# A nanobody against a bacterial tRNA-binding domain

A leucine on a surface loop, just after two glycines and an aspartate, is the landmark of this site on a bacterial tRNA-binding domain-containing protein. All structures and effects here were computed: each verdict came from a predicted interface rather than an assay.

Target: MATITNFKKFDMRVGTIIKVEDFITARNPSYIVYVDFGGDLQMKKSTVQATNYSKEALIGKQIVAVTNLPAKKMNDCISEVFILGVRAKEGGLSLLVPDDNAENGERIF

Starting nanobody: QVQLVETGGGLVQPGGSLRLSCTASGFTGGVRLMTWYRQAPGKQRELVAVISTKKGKTNYTDSVRGRFTISRDNTKNMVYLQMNSLKPEDTAVYYCNVDDSDSWGQGTQVTVSS

Modelled complex:
Amino acid sequence: MATITNFKKFDMRVGTIIKVEDFITARNPSYIVYVDFGGDLQMKKSTVQATNYSKEALIGKQIVAVTNLPAKKMNDCISEVFILGVRAKEGGLSLLVPDDNAENGERIF
Amino acid sequence: QVQLVETGGGLVQPGGSLRLSCTASGFTGGVRLMTWYRQAPGKQRELVAVISTKKGKTNYTDSVRGRFTISRDNTKNMVYLQMNSLKPEDTAVYYCNVDDSDSWGQGTQVTVSS
Repeated sequence: MATITNFKKFDMRVGTIIKVEDFITARNPSYIVYVDFGGDLQMKKSTVQATNYSKEALIGKQIVAVTNLPAKKMNDCISEVFILGVRAKEGGLSLLVPDDNAENGERIF
Repeated sequence: QVQLVETGGGLVQPGGSLRLSCTASGFTGGVRLMTWYRQAPGKQRELVAVISTKKGKTNYTDSVRGRFTISRDNTKNMVYLQMNSLKPEDTAVYYCNVDDSDSWGQGTQVTVSS
């Protein structure tokens, strides 16, 4: 049984995608995305199976990610954050996003 | 084809100010993100400031926060970088980019020297 204390251990934040690259070495079609979570402008890297979106549709999009997991090496990329999504009805990924205007770096509670 | 033209660089004394401008043209859709980068001799190009166009969110590297201000003219497809309290460490060629395009302008040289 999960507790509210367990939930609070995850640091989930709103960020904006500011760069998208093809992840050529991935086993499944994927992007490498770079996300601004506020604070020092150091783009946080993540891999995501969201190729059902065009790169243009991802640039400038706000998303939600877990920011306090250990970095994970994914072939030739280090994934620093875990972007949240669900399976899309039409196939591919549907990204979790804030419903309305949110500041980058706002924590999920 | 995207074309980017940076202007406004120059030679200034430490503590001085400059205002950089970037004109972007050749887009086939709406611009979602504008960025400023800089590249000092012998160093990699580094991200300096970002502004999203839809919601106007801005961010900066810590080395320029409080001194530089990125802004956009919604009516003219232009982005600006107001640079105040300039330091010798800010010396670089400054480049703008839109939507992380592969196109780059010539950049504009900023030199801060006494």

Numbering runs sequentially along each chain, without an antibody scheme. The landmark, target Leu41, lay against binder Leu47, Val50 and Asn59, while target Ile18 and Ile59 met binder Leu33. Every replacement was made in the binder and judged against the baseline, the best design up to that point.

## CDR2 and the polar rim

Trial 1 was Lys55→Arg + Asn59→Ser. Lys55 had rested on target Asn101, while Asn59 had hydrogen-bonded to target Asp36 and the Gly39 backbone and leaned on Leu41. The pair was expected to reduce affinity sharply. No reliable complex emerged; serine may have been too short to bridge the loop, though either change could have been responsible.

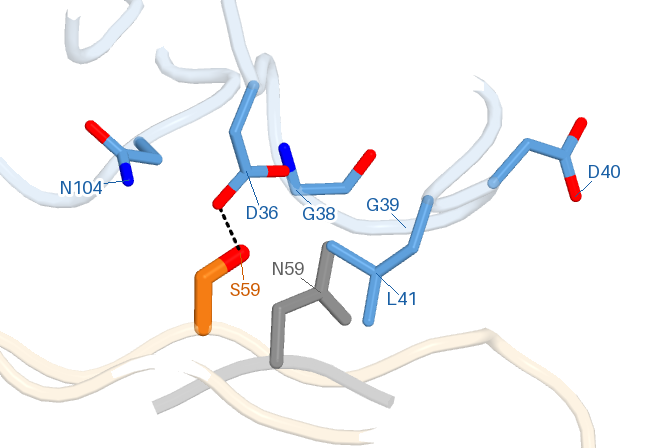
Asn59→Ser near target Asp36, Gly39 and Leu41, with the old side chain gray, the new one orange and target residues blue. Here and below, any dashes link polar atoms that lie close in one sampled model; only those that persist from model to model count as bonds in the text.

Trial 2 combined Lys55→Arg, again beside target Asn101, with Asp99→Asn, where the aspartate had lain against target Ile59. This combination was expected to enhance affinity and became the baseline. Arg55 hydrogen-bonded to target Gln62 and the backbone of target Asp100, while Asn99 only grazed Ile59. The added bonds or the removal of charge beside a hydrophobic residue could have helped. With Arg55 tolerated here, Ser59 became the likelier problem in trial 1.

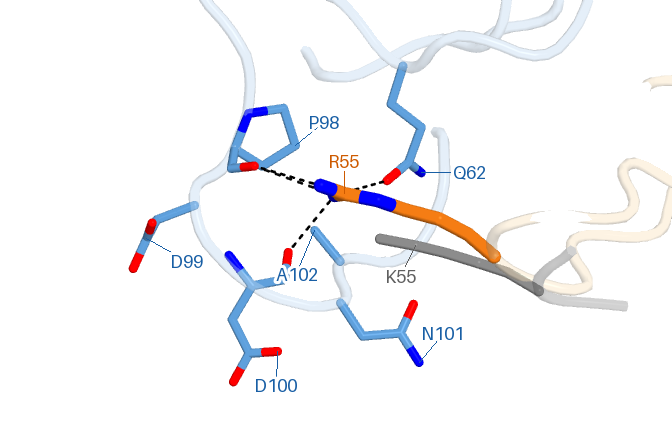
Lys55→Arg beside target Gln62, Asp100 and Asn101.

Trial 3, Asn59→Gln, lengthened the side chain linking target Asp36, Gly39 and Leu41. A steep fall in affinity was expected, and the nanobody could not be placed with confidence. One extra methylene probably carried the amide past its partners.

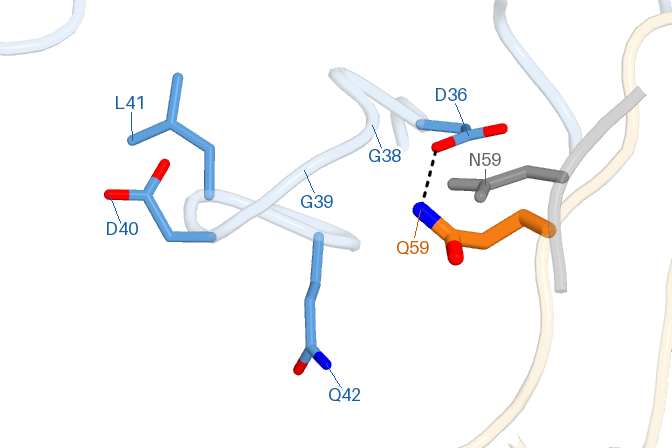
Asn59→Gln near target Asp36, Gly39 and Leu41.

## CDR1 and the isoleucine patch

In trial 4, Arg32→Lys replaced a residue that hydrogen-bonded to the backbone of target Glu56 and touched Glu56 and Ile59. Lysine was expected to enhance affinity and was carried forward. It kept the hydrogen bond but packed less. Binder Asp100 gained a bond to the target Val20 backbone, while Arg55 lost its bond to the backbone of target Asp100. These exchanges did not clearly explain the gain.

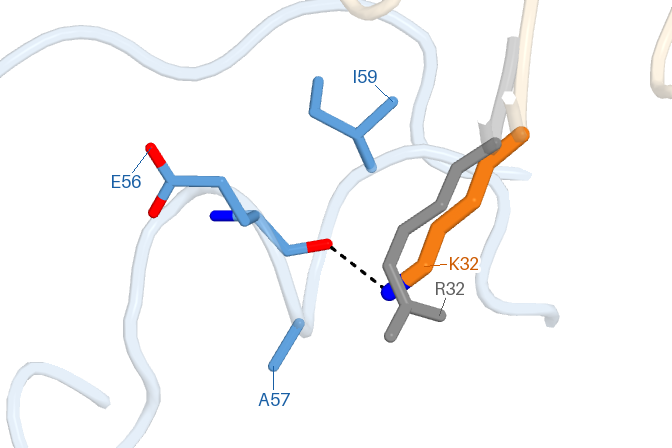
Arg32→Lys beside target Glu56 and Ile59.

Trial 5, Leu33→Gly, removed the side chain lying on target Ile18 and Ile59. Expected affinity dropped greatly, and no dependable binding arrangement was found. Glycine presumably left the hydrophobic patch uncovered and may have loosened CDR1.

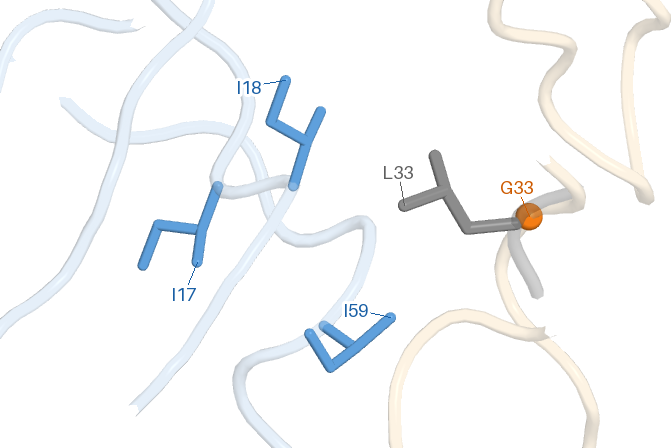
Leu33→Gly, overlaid on the earlier pose, with target Ile18 and Ile59.

Trial 6 tested Leu33→Phe + Arg55→Gly. Leu33 covered the two isoleucines; Arg55 now formed a salt bridge with target Asp100 and touched Asn101. Together they were expected to reduce affinity severely. Phe33 still reached both isoleucines, but Gly55 made no lasting contact. Binder Lys32 gained a bond to the target Ile59 backbone, and binder Asp100 lost its bond to Val20. Ring bulk, the missing arginine or both may have been costly.

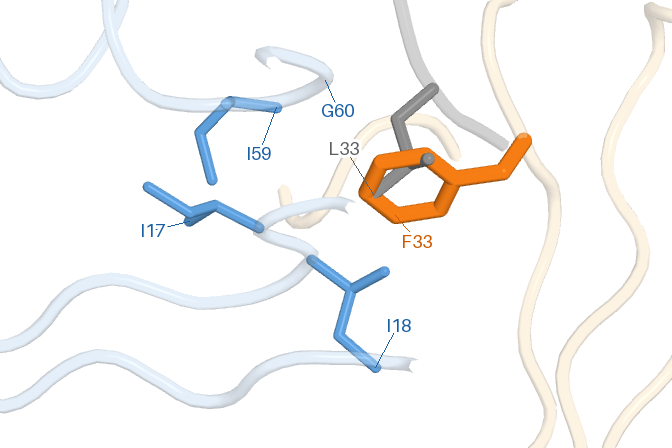
Leu33→Phe against target Ile18 and Ile59.

Trial 7 paired Leu33→Val, on the same patch, with Asp100→Ser, replacing a residue that formed a salt bridge with target Lys19 and bonded to the Val20 backbone. The expected effect was enhanced affinity, so both entered the baseline. Val33 retained both isoleucines, Ser100 hydrogen-bonded to the Ile18 backbone while touching Lys19, and binder Asn99 settled onto Ile59. Smaller side chains may have allowed a closer fit, though their contributions could not be separated.

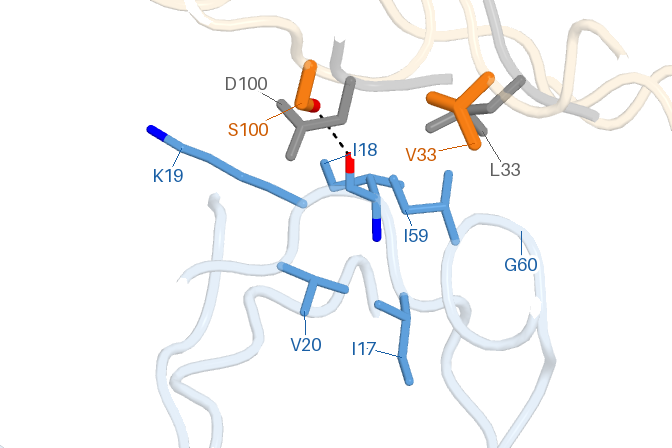
Leu33→Val + Asp100→Ser near target Ile18, Lys19, Val20 and Ile59.

## The Leu41 contact and the Lys19 edge

Trial 8, Val50→Thr, altered a residue packed against target Leu41. It was expected to reduce affinity drastically and gave no trustworthy complex. Threonine is nearly valine's shape, so the likely cost was a hydroxyl in a hydrophobic contact.

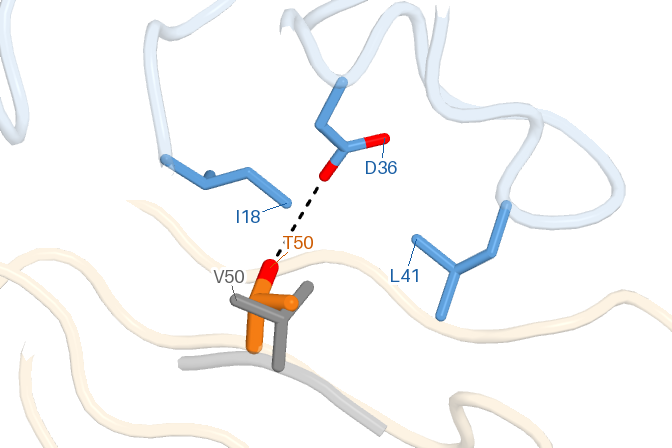
Val50→Thr near target Ile18, Asp36 and Leu41.

In trial 9, Ser100→Arg replaced the serine that bonded to the target Ile18 backbone and touched Lys19. A large loss of affinity was expected, with no convincing placement. Arginine probably crowded this edge and brought positive charge close to Lys19.

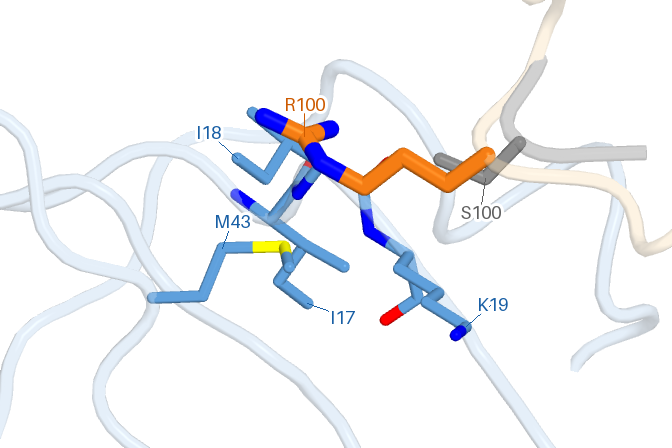
Ser100→Arg, overlaid on the earlier pose, near target Ile18 and Lys19.

Trial 10 was Gly29→Phe + Arg55→Asp. Gly29 had only brushed target Glu56, whereas Arg55 paired with target Asp100. Expected affinity fell far below the baseline, and the binding mode was uncertain. Charge reversal could have turned attraction into repulsion, but the phenylalanine might also have distorted CDR1.

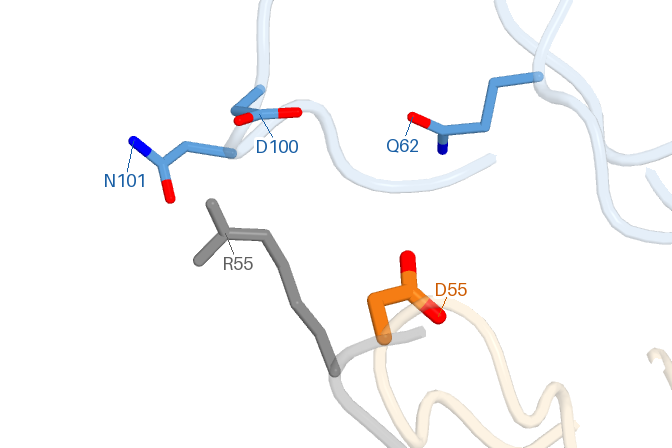
Arg55→Asp, overlaid on the earlier pose, near target Gln62, Asp100 and Asn101.

Trial 11 joined Lys54→Gly with Ser100→Val. Lys54 had formed a salt bridge with target Asp100, and Ser100 had contacted Ile18 and Lys19. These replacements were expected to reduce affinity heavily. No credible complex remained, perhaps because one removed a charge and the other a hydrogen-bonding hydroxyl.

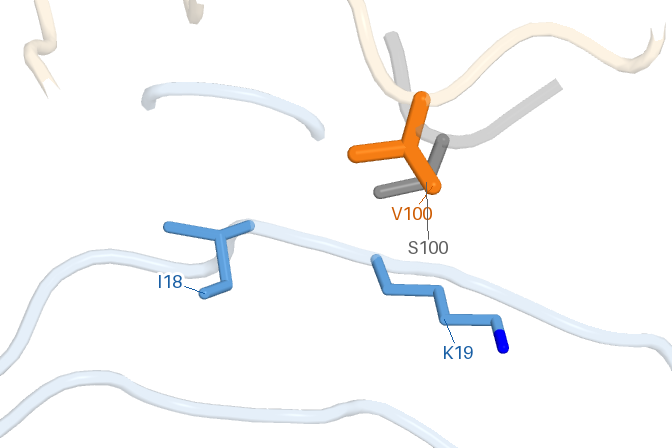
Ser100→Val beside target Ile18 and Lys19.

## Around Thr16 and the neighboring strand

Trial 12 introduced Gly30→Glu + Ser52→Leu. The backbone of Gly30 had hydrogen-bonded to target Glu56; Ser52 had no persistent partner. The pair was expected to enhance affinity and became the baseline. Leu52 packed against target Thr16, and binder Thr61 reached Leu41. Glu30 made no stable contact, while Arg55 lost its salt bridge and binder Lys57 its bond to the target Ala102 backbone. New packing plausibly outweighed these losses, although neither replacement was made alone.

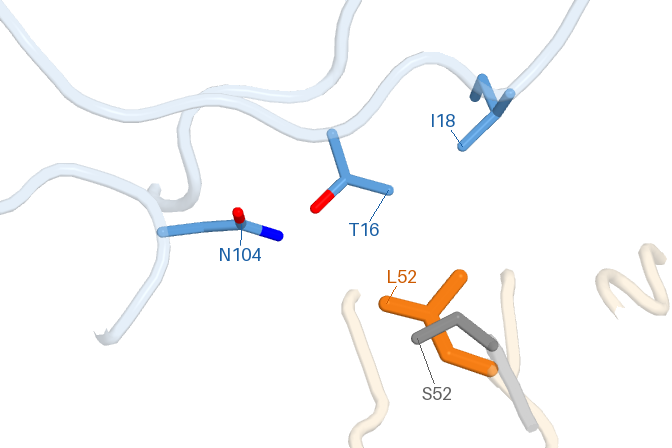
Ser52→Leu near target Thr16, Ile18 and Asn104.

Trial 13 tried Lys32→Arg + Ser100→Asn. Lys32 contacted the target Glu56 backbone and Ile59, and Ser100 the Ile18 backbone and Lys19. Affinity was expected to stay about level, and the baseline stood. Both new residues reproduced the old contacts, suggesting tolerance, though opposing effects could have cancelled.

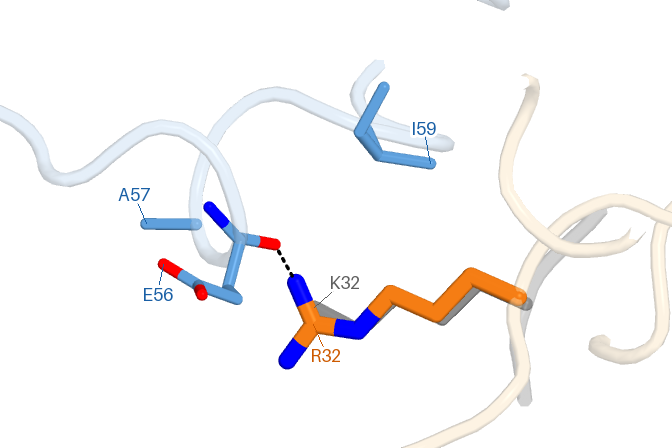
Lys32→Arg beside target Glu56 and Ile59.

Trial 14, Ser100→Gln, placed a longer amide at that same contact with target Ile18 and Lys19. It was expected to reduce affinity. Gln100 still touched Lys19 but lost the backbone hydrogen bond, probably because its polar tip extended too far.

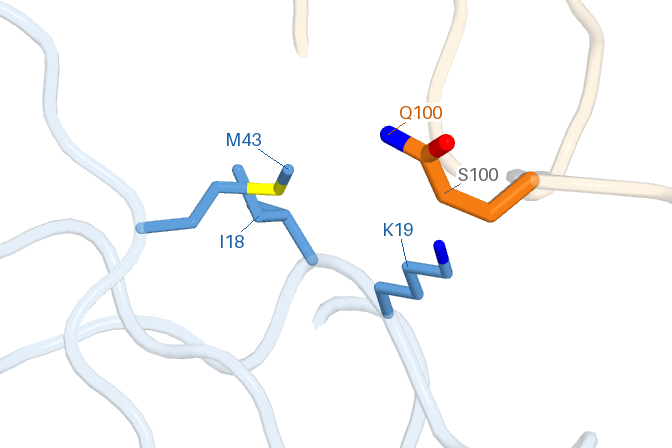
Ser100→Gln near target Ile18, Lys19 and Met43.

## CDR2 across the Asp36–Leu41 surface

Trial 15 was Asn59→Val. The asparagine bonded to target Asp36 and the Gly39 backbone and nestled against Gly38 and Leu41. A major reduction in affinity was expected, and no reliable pose was obtained. Valine cannot make those side-chain bonds; alongside serine and glutamine, it suggested that both polarity and reach mattered.

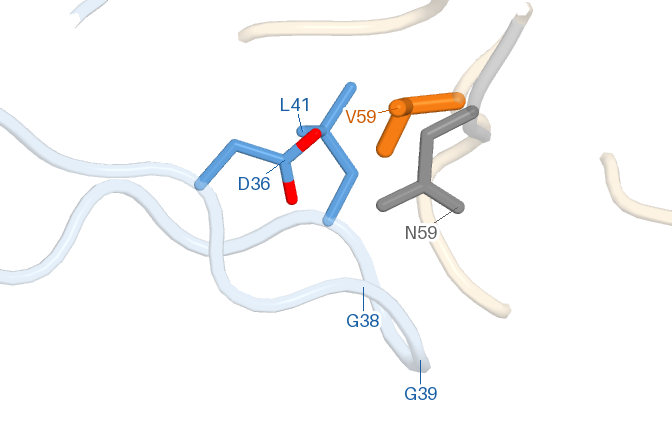
Asn59→Val, overlaid on the earlier pose, near target Asp36, Gly38, Gly39 and Leu41.

In trial 16, Leu52→Asn changed the residue resting on target Thr16. Expected affinity declined. Asn52 merely skimmed Thr16 and Gly60, supporting the inference that leucine's nonpolar packing was useful.

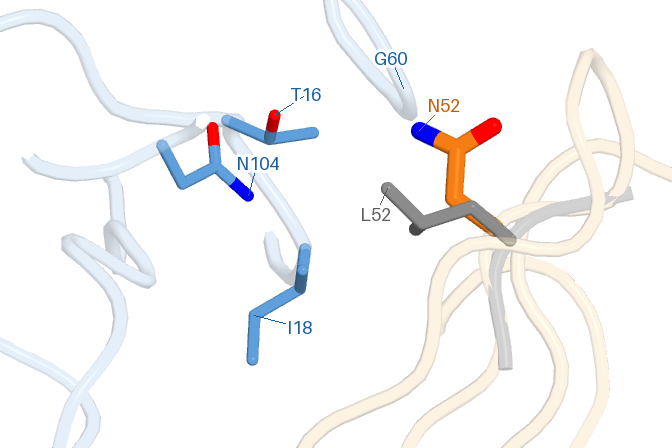
Leu52→Asn near target Thr16 and Gly60.

Trial 17 combined Val50→Phe + Arg55→Gln. Val50 lay on target Leu41, and Arg55 now hydrogen-bonded to and rested on Asn101. The variant was expected to reduce affinity greatly. Phe50 reached Ile18 and Asp36 as well as Leu41, but Gln55 scarcely met Asn101. Binder Asn59 lost Gly38, Thr61 lost Leu41, and the backbone bond between binder Tyr60 and Leu41 disappeared. The ring may have wedged the surfaces apart, although losing arginine could also have contributed.

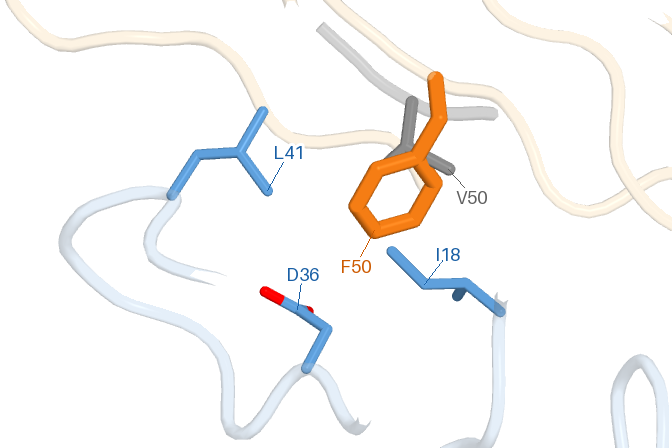
Val50→Phe near target Ile18, Asp36 and Leu41.

## The assembled interface

The best design came from trial 12 and carried Gly30→Glu + Arg32→Lys + Leu33→Val + Ser52→Leu + Lys55→Arg + Asp99→Asn + Asp100→Ser. Its interface was modelled with confidence, and its expected affinity was far above that of the start.

Final nanobody: QVQLVETGGGLVQPGGSLRLSCTASGFTGEVKVMTWYRQAPGKQRELVAVILTKRGKTNYTDSVRGRFTISRDNTKNMVYLQMNSLKPEDTAVYYCNVNSSDSWGQGTQVTVSS

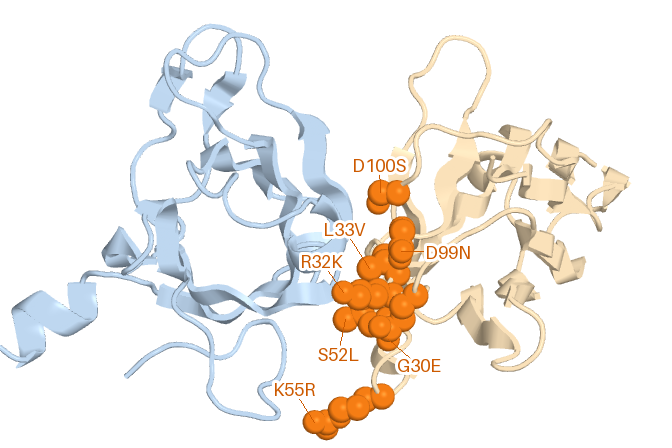
The whole final complex, with the target pale blue, the binder pale orange and side chains differing from the start as orange spheres.

## What the target wanted

The predictions favored compact hydrophobic side chains at the center: binder Val50 on target Leu41, Val33 or Leu33 on Ile18 and Ile59, and Leu52 on Thr16. They favored asparagine at binder position 59, bridging target Asp36 and Gly39. Unvaried framework residues completed this grip, with Leu47 on target Leu41 and Met43 and the Tyr60 backbone bonded to Leu41.

At the rim, they favored a short polar residue at binder position 100, able to bond to the target backbone near Lys19, and lysine or arginine at position 32. Positive residues in CDR2 suited the target's Asp100–Glu103 stretch, although every variant removing such a charge also carried another replacement.

The predictions argued against changing binder Asn59, putting polar groups at 50 or 52, glycine at 33, or long side chains at 100. Aromatic rings at 33 and 50 also fared poorly, but were tested only alongside the loss of Arg55.